Researcher: The target is a HEAT repeat domain-containing protein from Chitinophagaceae.

Target sequence: MKTHQELFNDLKQKSFSLKIEAIKQLEAVALSEPEIIVAHYPELFELLRSDKPKLKWGVTILISMTVQLAPETVFEQLGLLAEVADGESVIARDHYVKILAYLSAFSNYKETCIPLLLDEVLKSPLNQLPSYAETAAKAIEKEDAQQLSAIITARLPEISDWPPKTKRLEKVLKTLKIK

Starting nanobody, numbered sequentially: QVQLQESGGGLVMTGGSLRLSCAVSGRSFDHYFIAWFRQAPGKEREFVSGMFGITGRTYSADSVKDRFTISRDKTKNTVYLQMNSLKPEDTAVYYCAAARGGLILLIQRAEPYDYWGQGTQVTVSS

The predicted pose of the binder on its target:
Amino acid sequence: MKTHQELFNDLKQKSFSLKIEAIKQLEAVALSEPEIIVAHYPELFELLRSDKPKLKWGVTILISMTVQLAPETVFEQLGLLAEVADGESVIARDHYVKILAYLSAFSNYKETCIPLLLDEVLKSPLNQLPSYAETAAKAIEKEDAQQLSAIITARLPEISDWPPKTKRLEKVLKTLKIK
Amino acid sequence: QVQLQESGGGLVMTGGSLRLSCAVSGRSFDHYFIAWFRQAPGKEREFVSGMFGITGRTYSADSVKDRFTISRDKTKNTVYLQMNSLKPEDTAVYYCAAARGGLILLIQRAEPYDYWGQGTQVTVSS
């Protein structure tokens, strides 16, 4: 069992396998002692600039798990997080969507984050569309419900061959009409 | 609250290139979707290209997406439109515009944009 210091020292090493193993152990730290993760945000955000996809999506998970302790810092880095999410990793995109939804609860950030979240629903991979629509629906308020409903309605034909996914989207539409 | 100033317009030959600049002042462009529109004589304003200021994700009209590139410089709070392979039909007044959030399905329409620059003339000669 490595100490916190040893795990962050491993992130500085050249060995990719040491870095990945350290990130996986840091997930347990993020659950029990999220302030430790936040204290190392500068180093973690720098790792998002790596050309190694596993490293980038692993760090995105850590940030997603700890955003509640430093919402301003995470908001300021949304550009970098969006760039990682635009890569090929569904995991990174899933966590970026969770970060956007969380930040949308803050009056200071919701004007910026809600349009970004709706864009993620509009551009969502088909497999993730129900999940992203459900996440967005919980995060938005009444004034955004019409736009989200329009996005979902426009995308329903793309998944018509998948009754369970269609049913999930139709349920979201019903929820949005009540808002 | 935010002011937009375009520059970089001018006369250019067919096949040439121009780069337009939109200097944003008063507030960081991170709070806006920034777009370029153009208006040829006798026609309505049409969307050219736009981007979320904070993330840099872009959208472009199909007619220009292979020739025009929108970009930004956060340190100068400035948005650029690089126009390559220019054609006479690109002749127009080009406007920079800014919209506050909530309008993702309407970004190609002019109505949601609350802030506009004065325009810069681009003329493409044959």
């Amino acid at each position: 069992m490595k100490t916190h210091q040893e795990l962050f020292n491993d992130l500085k090493q050249k060995s990719f396998s040491l870095k990945i193993e350290a990130i996986k152990q840091l997930e347990a730290v993020a659950l029990s002692e999220p302030e430790i993760i936040v204290a190392h945000y500068p180093e973690l955000f720098e790792l998002l600039r790596s050309d190694k996809p596993k490293l980038k999506w692993g760090v995105t998970i850590l940030i997603s798990m700890t955003v509640q302790l430093a919402p301003e810092t995470v908001f300021e880095q949304l550009g970098l997080l969006a760039e990682v999410a635009d890569g090929e990793s569904v995991i990174a995109r899933d966590h970026y969507v969770k970060i956007l939804a969380y930040l949308s609860a803050f009056s200071n950030y919701k004007e910026t984050c809600i349009p970004l979240l709706l864009d993620e629903v509009l551009k969502s991979p088909l497999n993730q569309l129900p999940s992203y629509a459900e996440t967005a629906a919980k995060a938005i308020e009444k004034e955004d419900a019409q736009q989200l409903s329009a996005i979902i309605t426009a995308r329903l034909p793309e998944i018509s061959d998948w009754p369970p996914k269609t049913k999930r989207l139709e349920k979201v539409l019903k929820t949005l009409k009540i808002k | 609250q935010v002011q937009l100033q375009e520059s970089g317009g001018g006369l250019v030959m067919t096949g040439g290139s121009l780069r337009l600049s939109c200097a944003v002042s008063g507030r960081s462009f991170d709070h806006y979707f920034i777009a370029w529109f153009r208006q040829a004589p006798g026609k309505e304003r049409e969307f050219v290209s736009g981007m979320f200021g904070i993330t840099g994700r872009t959208y472009s009209a199909d007619s220009v997406k292979d020739r025009f590139t929108i970009s930004r410089d956060k340190t100068k709070n400035t948005v650029y439109l690089q126009m390559n392979s220019l054609k006479p039909e690109d002749t127009a007044v080009y406007y920079c515009a800014a919209a506050r959030g909530g309008l993702i399905l309407l970004i190609q329409r002019a109505e949601p944009y609350d802030y506009w620059g004065q325009g810069t003339q681009v003329t493409v000669s044959s």

Modeller: Every structure and binding outcome here is a computed prediction, not a measurement.

Researcher: The first trial is R100->V + G101->P, in the binder's CDR3. What happens?

Modeller: The pair is predicted to diminish binding. V100 still touches target E111 but cannot form arginine's salt bridge. P101 meets target P115, while binder F52 loses its contact there. Either the missing charge or a stiffer loop could be responsible.

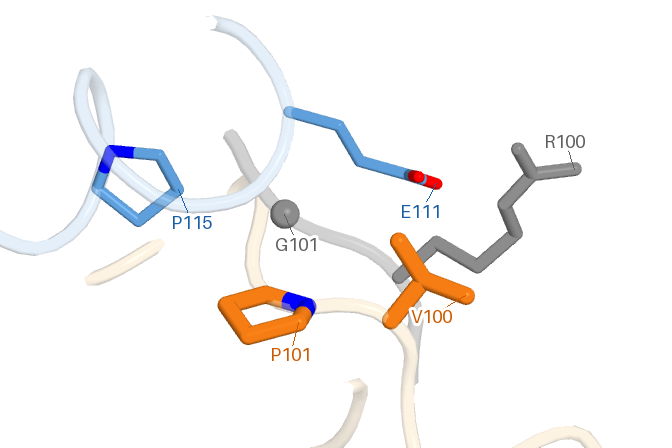
R100->V + G101->P beside target E111 and P115, with old side chains gray, new ones orange and target residues blue. Here and below, any dashes link polar atoms that lie close in one sampled model; only those that persist from model to model count as bonds in the text.

Researcher: What about I54->P in CDR2?

Modeller: It is predicted to diminish binding sharply. I54 rests against target F75, L78 and T112, whereas the proline variant has no reliable bound model. Proline probably covers this greasy patch poorly or distorts the loop.

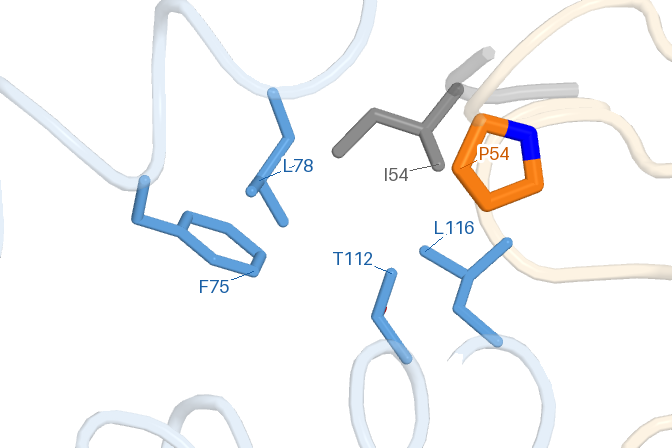
I54->P near target F75, L78 and T112.

Researcher: And R57->Y + G101->I, spanning CDR2 and CDR3?

Modeller: Predicted binding is greatly diminished. R57 forms salt bridges with target D86, D119 and E120, which neutral tyrosine cannot replace. That is a plausible cause, but the new complex is too uncertain to interpret, and I101 may contribute.

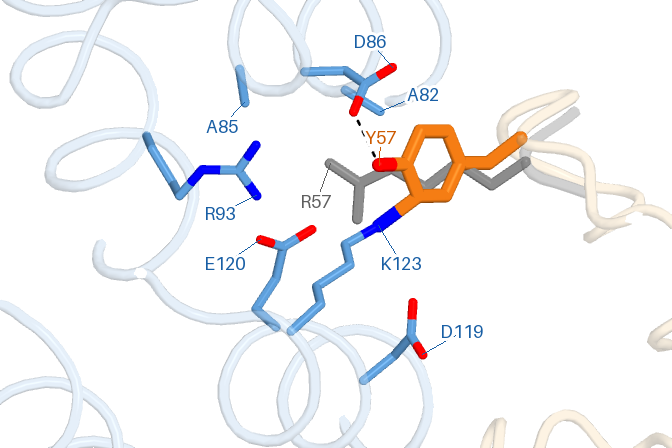
R57->Y among target D86, D119 and E120.

Researcher: How does T55->N + I104->Y fare, in the same loops?

Modeller: This is also expected to diminish binding severely. Originally, T55 contacts target A82 and L116, and I104 lies against target L118, D119 and Q147. No dependable arrangement emerges afterward. Asparagine may be too polar for its spot, or tyrosine too bulky.

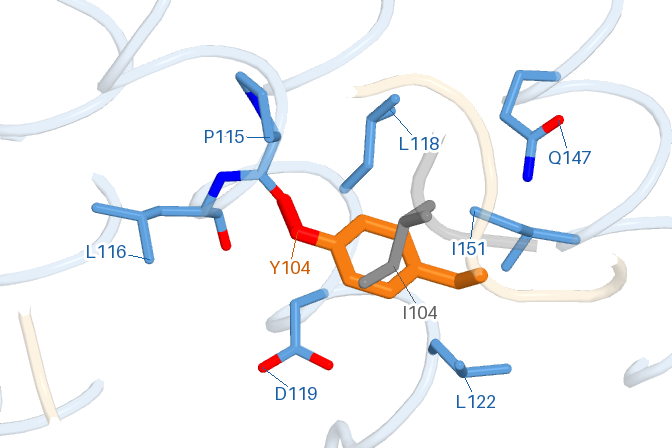
I104->Y beside target L118, D119 and Q147.

Researcher: What does H31->Y do in CDR1?

Modeller: Predicted binding stays about the same. Histidine grazes target T112, while tyrosine reaches target F75. Binder L105 meanwhile loses target A150, perhaps offsetting the aromatic contact. The starting design remains the current lead.

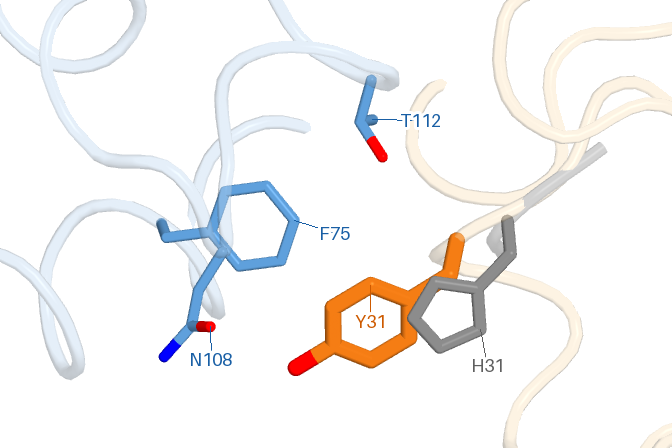
H31->Y near target F75 and T112.

Researcher: Suppose the mutations are R57->Y + G101->D?

Modeller: They are predicted to diminish binding drastically, leaving no trustworthy complex. Y57 has now fared badly with both a hydrophobic and an acidic residue at binder position 101. This suggests the target's acidic cluster needs arginine, though neither trial isolates it.

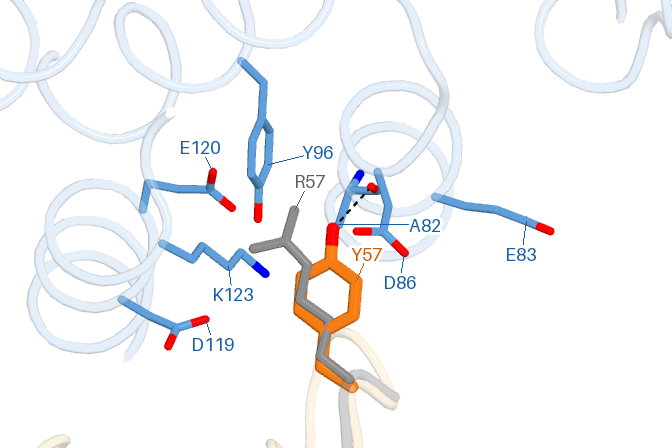
R57->Y with target D86, D119, E120 and K123.

Researcher: Back in CDR2, what comes of I54->M?

Modeller: There is little change in predicted binding, so isoleucine stays. Methionine keeps the contacts with target F75, L78 and T112 and adds L116. Elsewhere, binder R27 gains a salt bridge to target E111, and binder L105 loses side-chain contact with target Q147. The patch seems to accept either hydrophobic residue.

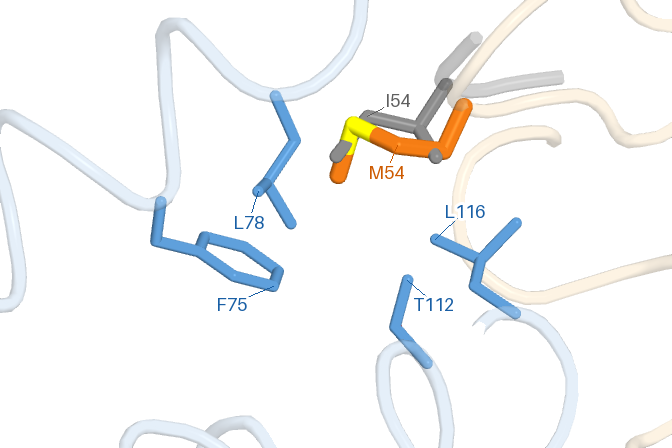
I54->M against target F75, L78, T112 and L116.

Researcher: And Y59->F in CDR2 with R100->N in CDR3?

Modeller: Modelled binding holds roughly level, and neither is kept. Without its hydroxyl, F59 loses the hydrogen bond to target D119. N100 replaces the salt bridge to target E111 with a hydrogen bond. Neither original interaction appears indispensable here.

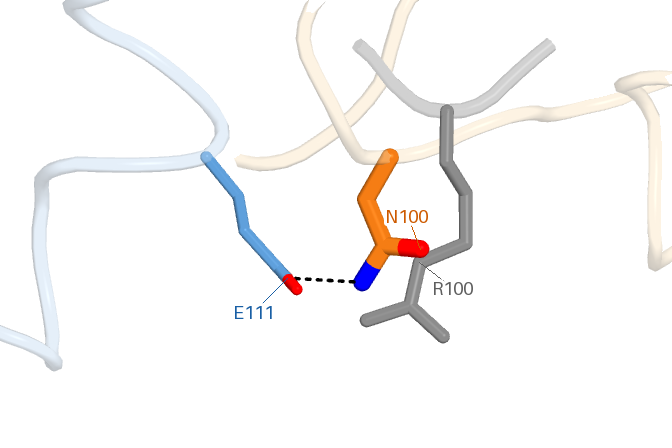
R100->N beside target E111.

Researcher: What about Y59->T + G101->N?

Modeller: That combination is predicted to diminish binding. The short T59 loses hold of target D119, and N101 only brushes target E111. Binder L105 also loses its backbone hydrogen bond to target Q147. Since phenylalanine was tolerated, the ring at 59 may matter, although N101 could be responsible instead.

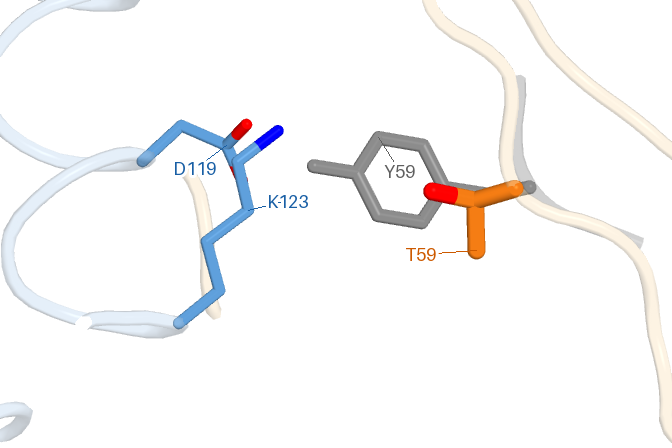
Y59->T near target D119 and K123.

Researcher: How about F52->W + L103->G, in CDR2 and CDR3?

Modeller: Diminished binding is the prediction. W52 retains phenylalanine's contacts with target P115 and L116 and hydrogen-bonds to D119. Binder position 103 only skims target Q147 before and after. These contacts explain little; glycine may loosen the loop.

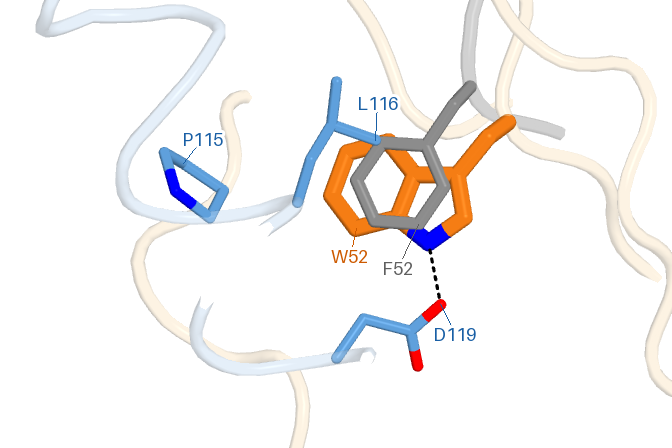
F52->W against target P115, L116 and D119.

Researcher: What follows from G102->I alone, in CDR3?

Modeller: It is predicted to boost binding and becomes the current lead. Glycine's backbone hydrogen bond to target Q147 gives way to isoleucine resting on target P115. Covering that nonpolar ring or restricting the loop may help, even though binder I54 loses target T112 and binder L105 loses target A150.

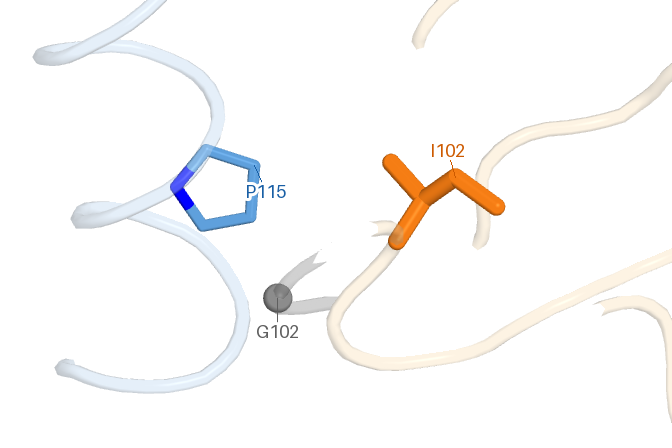
G102->I beside target P115, with the old binder laid onto the new pose.

Researcher: On that lead, what does L105->Y do, further along CDR3?

Modeller: Expected binding is diminished steeply. Leucine fits against target Q147 and I151, with a backbone hydrogen bond to Q147. Tyrosine merely grazes target L122 and Q147, and binder I102 and I104 lose contacts too. The larger ring probably unseats this stretch.

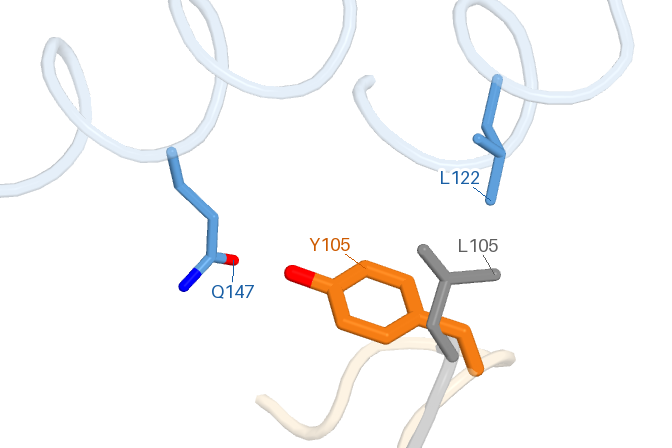
L105->Y near target L122 and Q147, with the old binder overlaid on the new pose.

Researcher: And next door, I104->V?

Modeller: Valine is predicted to diminish binding. It keeps target D119 and the backbone hydrogen bond to target Q147, but its side chain trades Q147 for target P115, which binder I102 no longer touches. The shorter residue may shift how the loop sits.

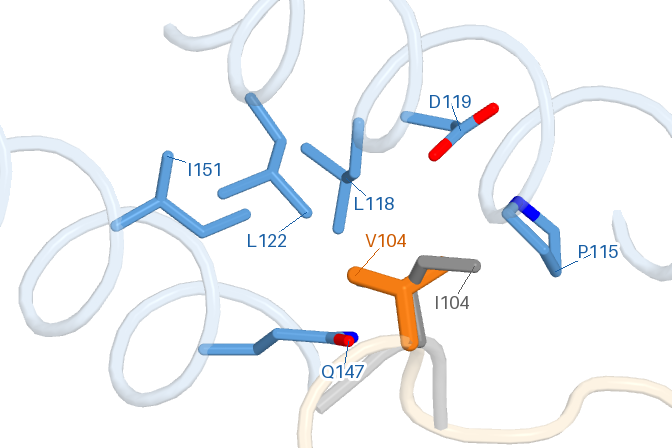
I104->V among target P115, D119 and Q147.

Researcher: What happens with R100->Q + L103->I, both in CDR3?

Modeller: Together they are predicted to diminish binding greatly. Q100 hydrogen-bonds to target E111 in place of the salt bridge, and I103 touches target Q147 as leucine did. Binder L105 loses its backbone hydrogen bond to Q147. Asparagine made a similar exchange at 100 without evident cost, so the contacts don't explain so large a drop.

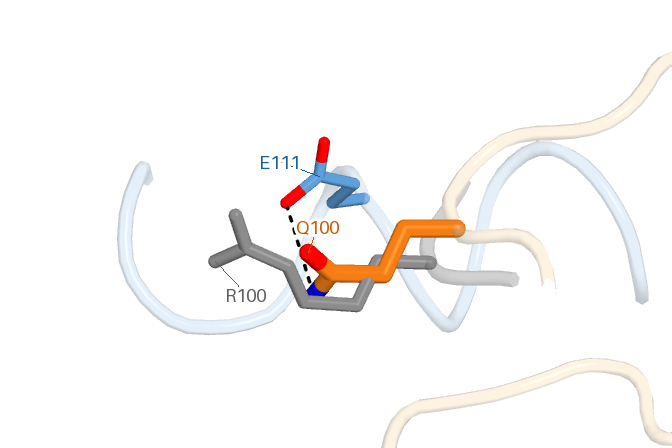
R100->Q beside target E111.

Researcher: And F52->L + G101->N?

Modeller: Computed binding is heavily diminished, with no credible bound arrangement. F52 covers target P115, L116 and D119, and leucine may not replace that broad face. However, every trial replacing binder G101 has lost ground, so its flexibility may matter despite its faint contacts.

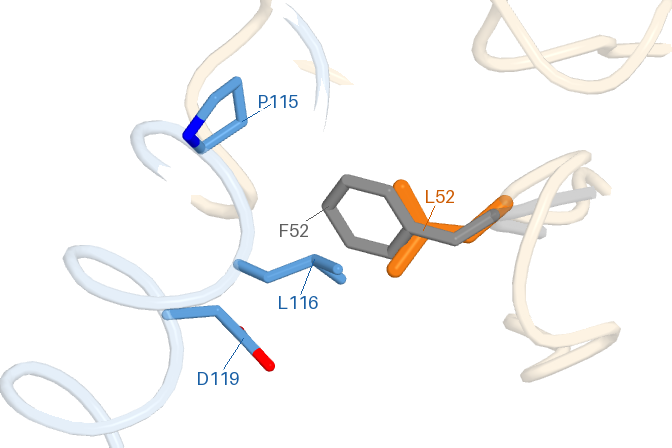
F52->L near target P115, L116 and D119.

Researcher: What is the result of L103->Y + P112->E in CDR3?

Modeller: The pair is predicted to boost binding, and both join I102 in the current lead. Leucine touched only target Q147; tyrosine also lies against target L118 and D144, hydrogen-bonding to D144 and the backbone of E143. Binder position 112 makes no lasting contact either way. Tyrosine's ring and hydroxyl are therefore the likelier cause, though not isolated. The gain comes despite binder I104 and L105 losing their backbone hydrogen bonds to target Q147.

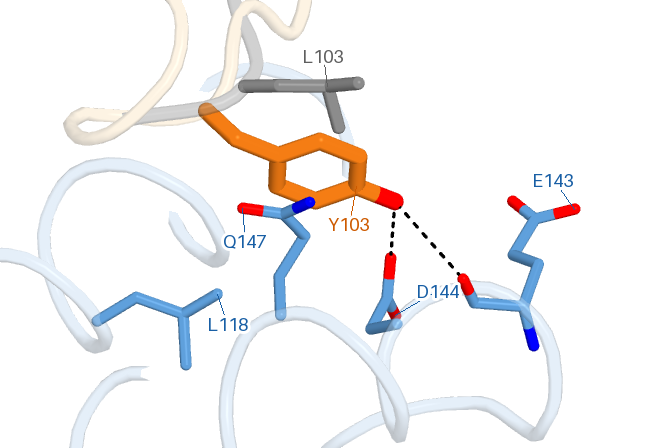
L103->Y among target L118, E143, D144 and Q147.

Researcher: How does T55->V + I104->P turn out?

Modeller: Predicted binding gets a boost, and both mutations are carried forward. Valine swaps threonine's hydroxyl for a methyl, keeping target A82 and L116 while adding L78 and G79. Binder position 104 moves from target D119 and L122 to P115, L118 and D119. A better nonpolar fit in CDR2 and a more rigid CDR3 could each contribute.

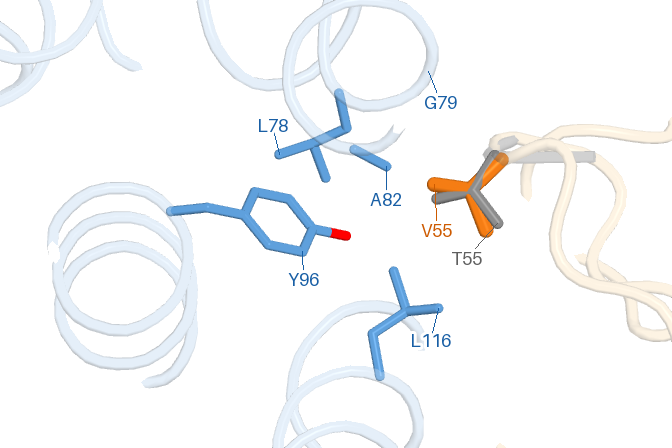
T55->V against target L78, G79, A82 and L116.

Researcher: And S28->T + Y103->L, in CDR1 and CDR3?

Modeller: This is expected to diminish binding, so the current lead stands. Binder position 28 has no steady contact before or after. Leucine touches target P115, L118 and Q147 but forfeits the hydrogen bonds to target E143 and D144. That supports the inference that tyrosine's polar tip matters.

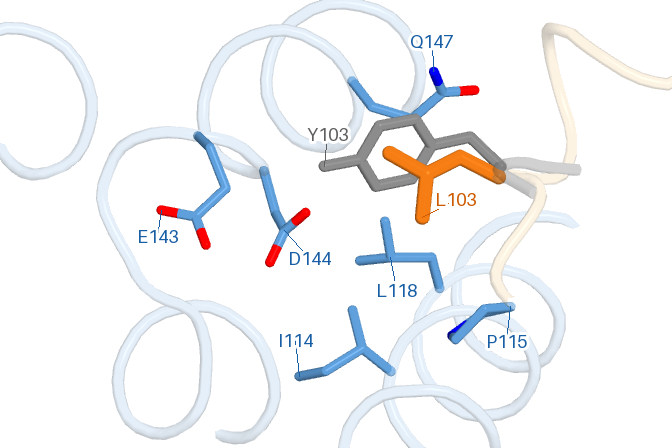
Y103->L near target L118, E143, D144 and Q147.

Researcher: Which design is best overall?

Modeller: The one carrying T55->V + G102->I + L103->Y + I104->P + P112->E, which together are predicted to boost binding greatly over the start.

Final sequence: QVQLQESGGGLVMTGGSLRLSCAVSGRSFDHYFIAWFRQAPGKEREFVSGMFGIVGRTYSADSVKDRFTISRDKTKNTVYLQMNSLKPEDTAVYYCAAARGIYPLLIQRAEEYDYWGQGTQVTVSS

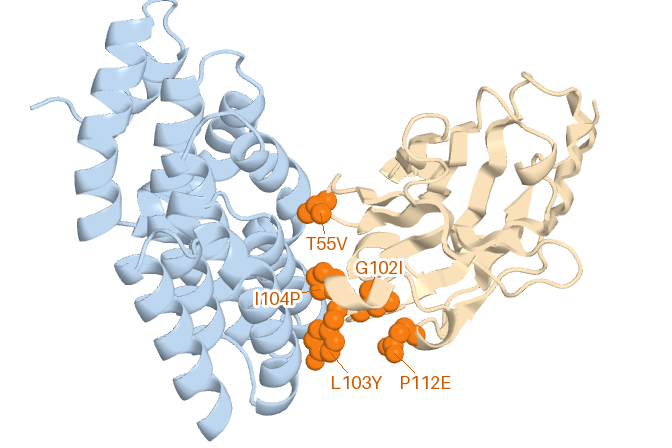
The whole final complex, with the target pale blue, the binder pale orange and side chains that differ from the start as orange spheres.

Researcher: So what does this target want from a binder?

Modeller: The predictions favor nonpolar cover on its helices, with polar partners for the acidic residues nearby. In CDR2, that means F52 over target P115 and L116, isoleucine or methionine at 54 against target F75 and L78, and a small hydrophobic residue such as V55 by target A82. Binder R57 supplies positive charge for target D86, D119 and E120, with an aromatic residue at binder position 59 alongside.

In CDR3, they favor Y103 reaching target E143 and D144, P104 against target P115 and L118, and L105 against target L122, A150 and I151. Binder R100 pairs with target E111. Isoleucine is preferred to glycine at binder position 102, although its direct contact is absent from the final model.

The predictions argue against proline at binder position 54, valine at 104 and tyrosine at 105. From paired mutations only, they also discourage replacing R57 or G101 and removing the rings at 52 and 59.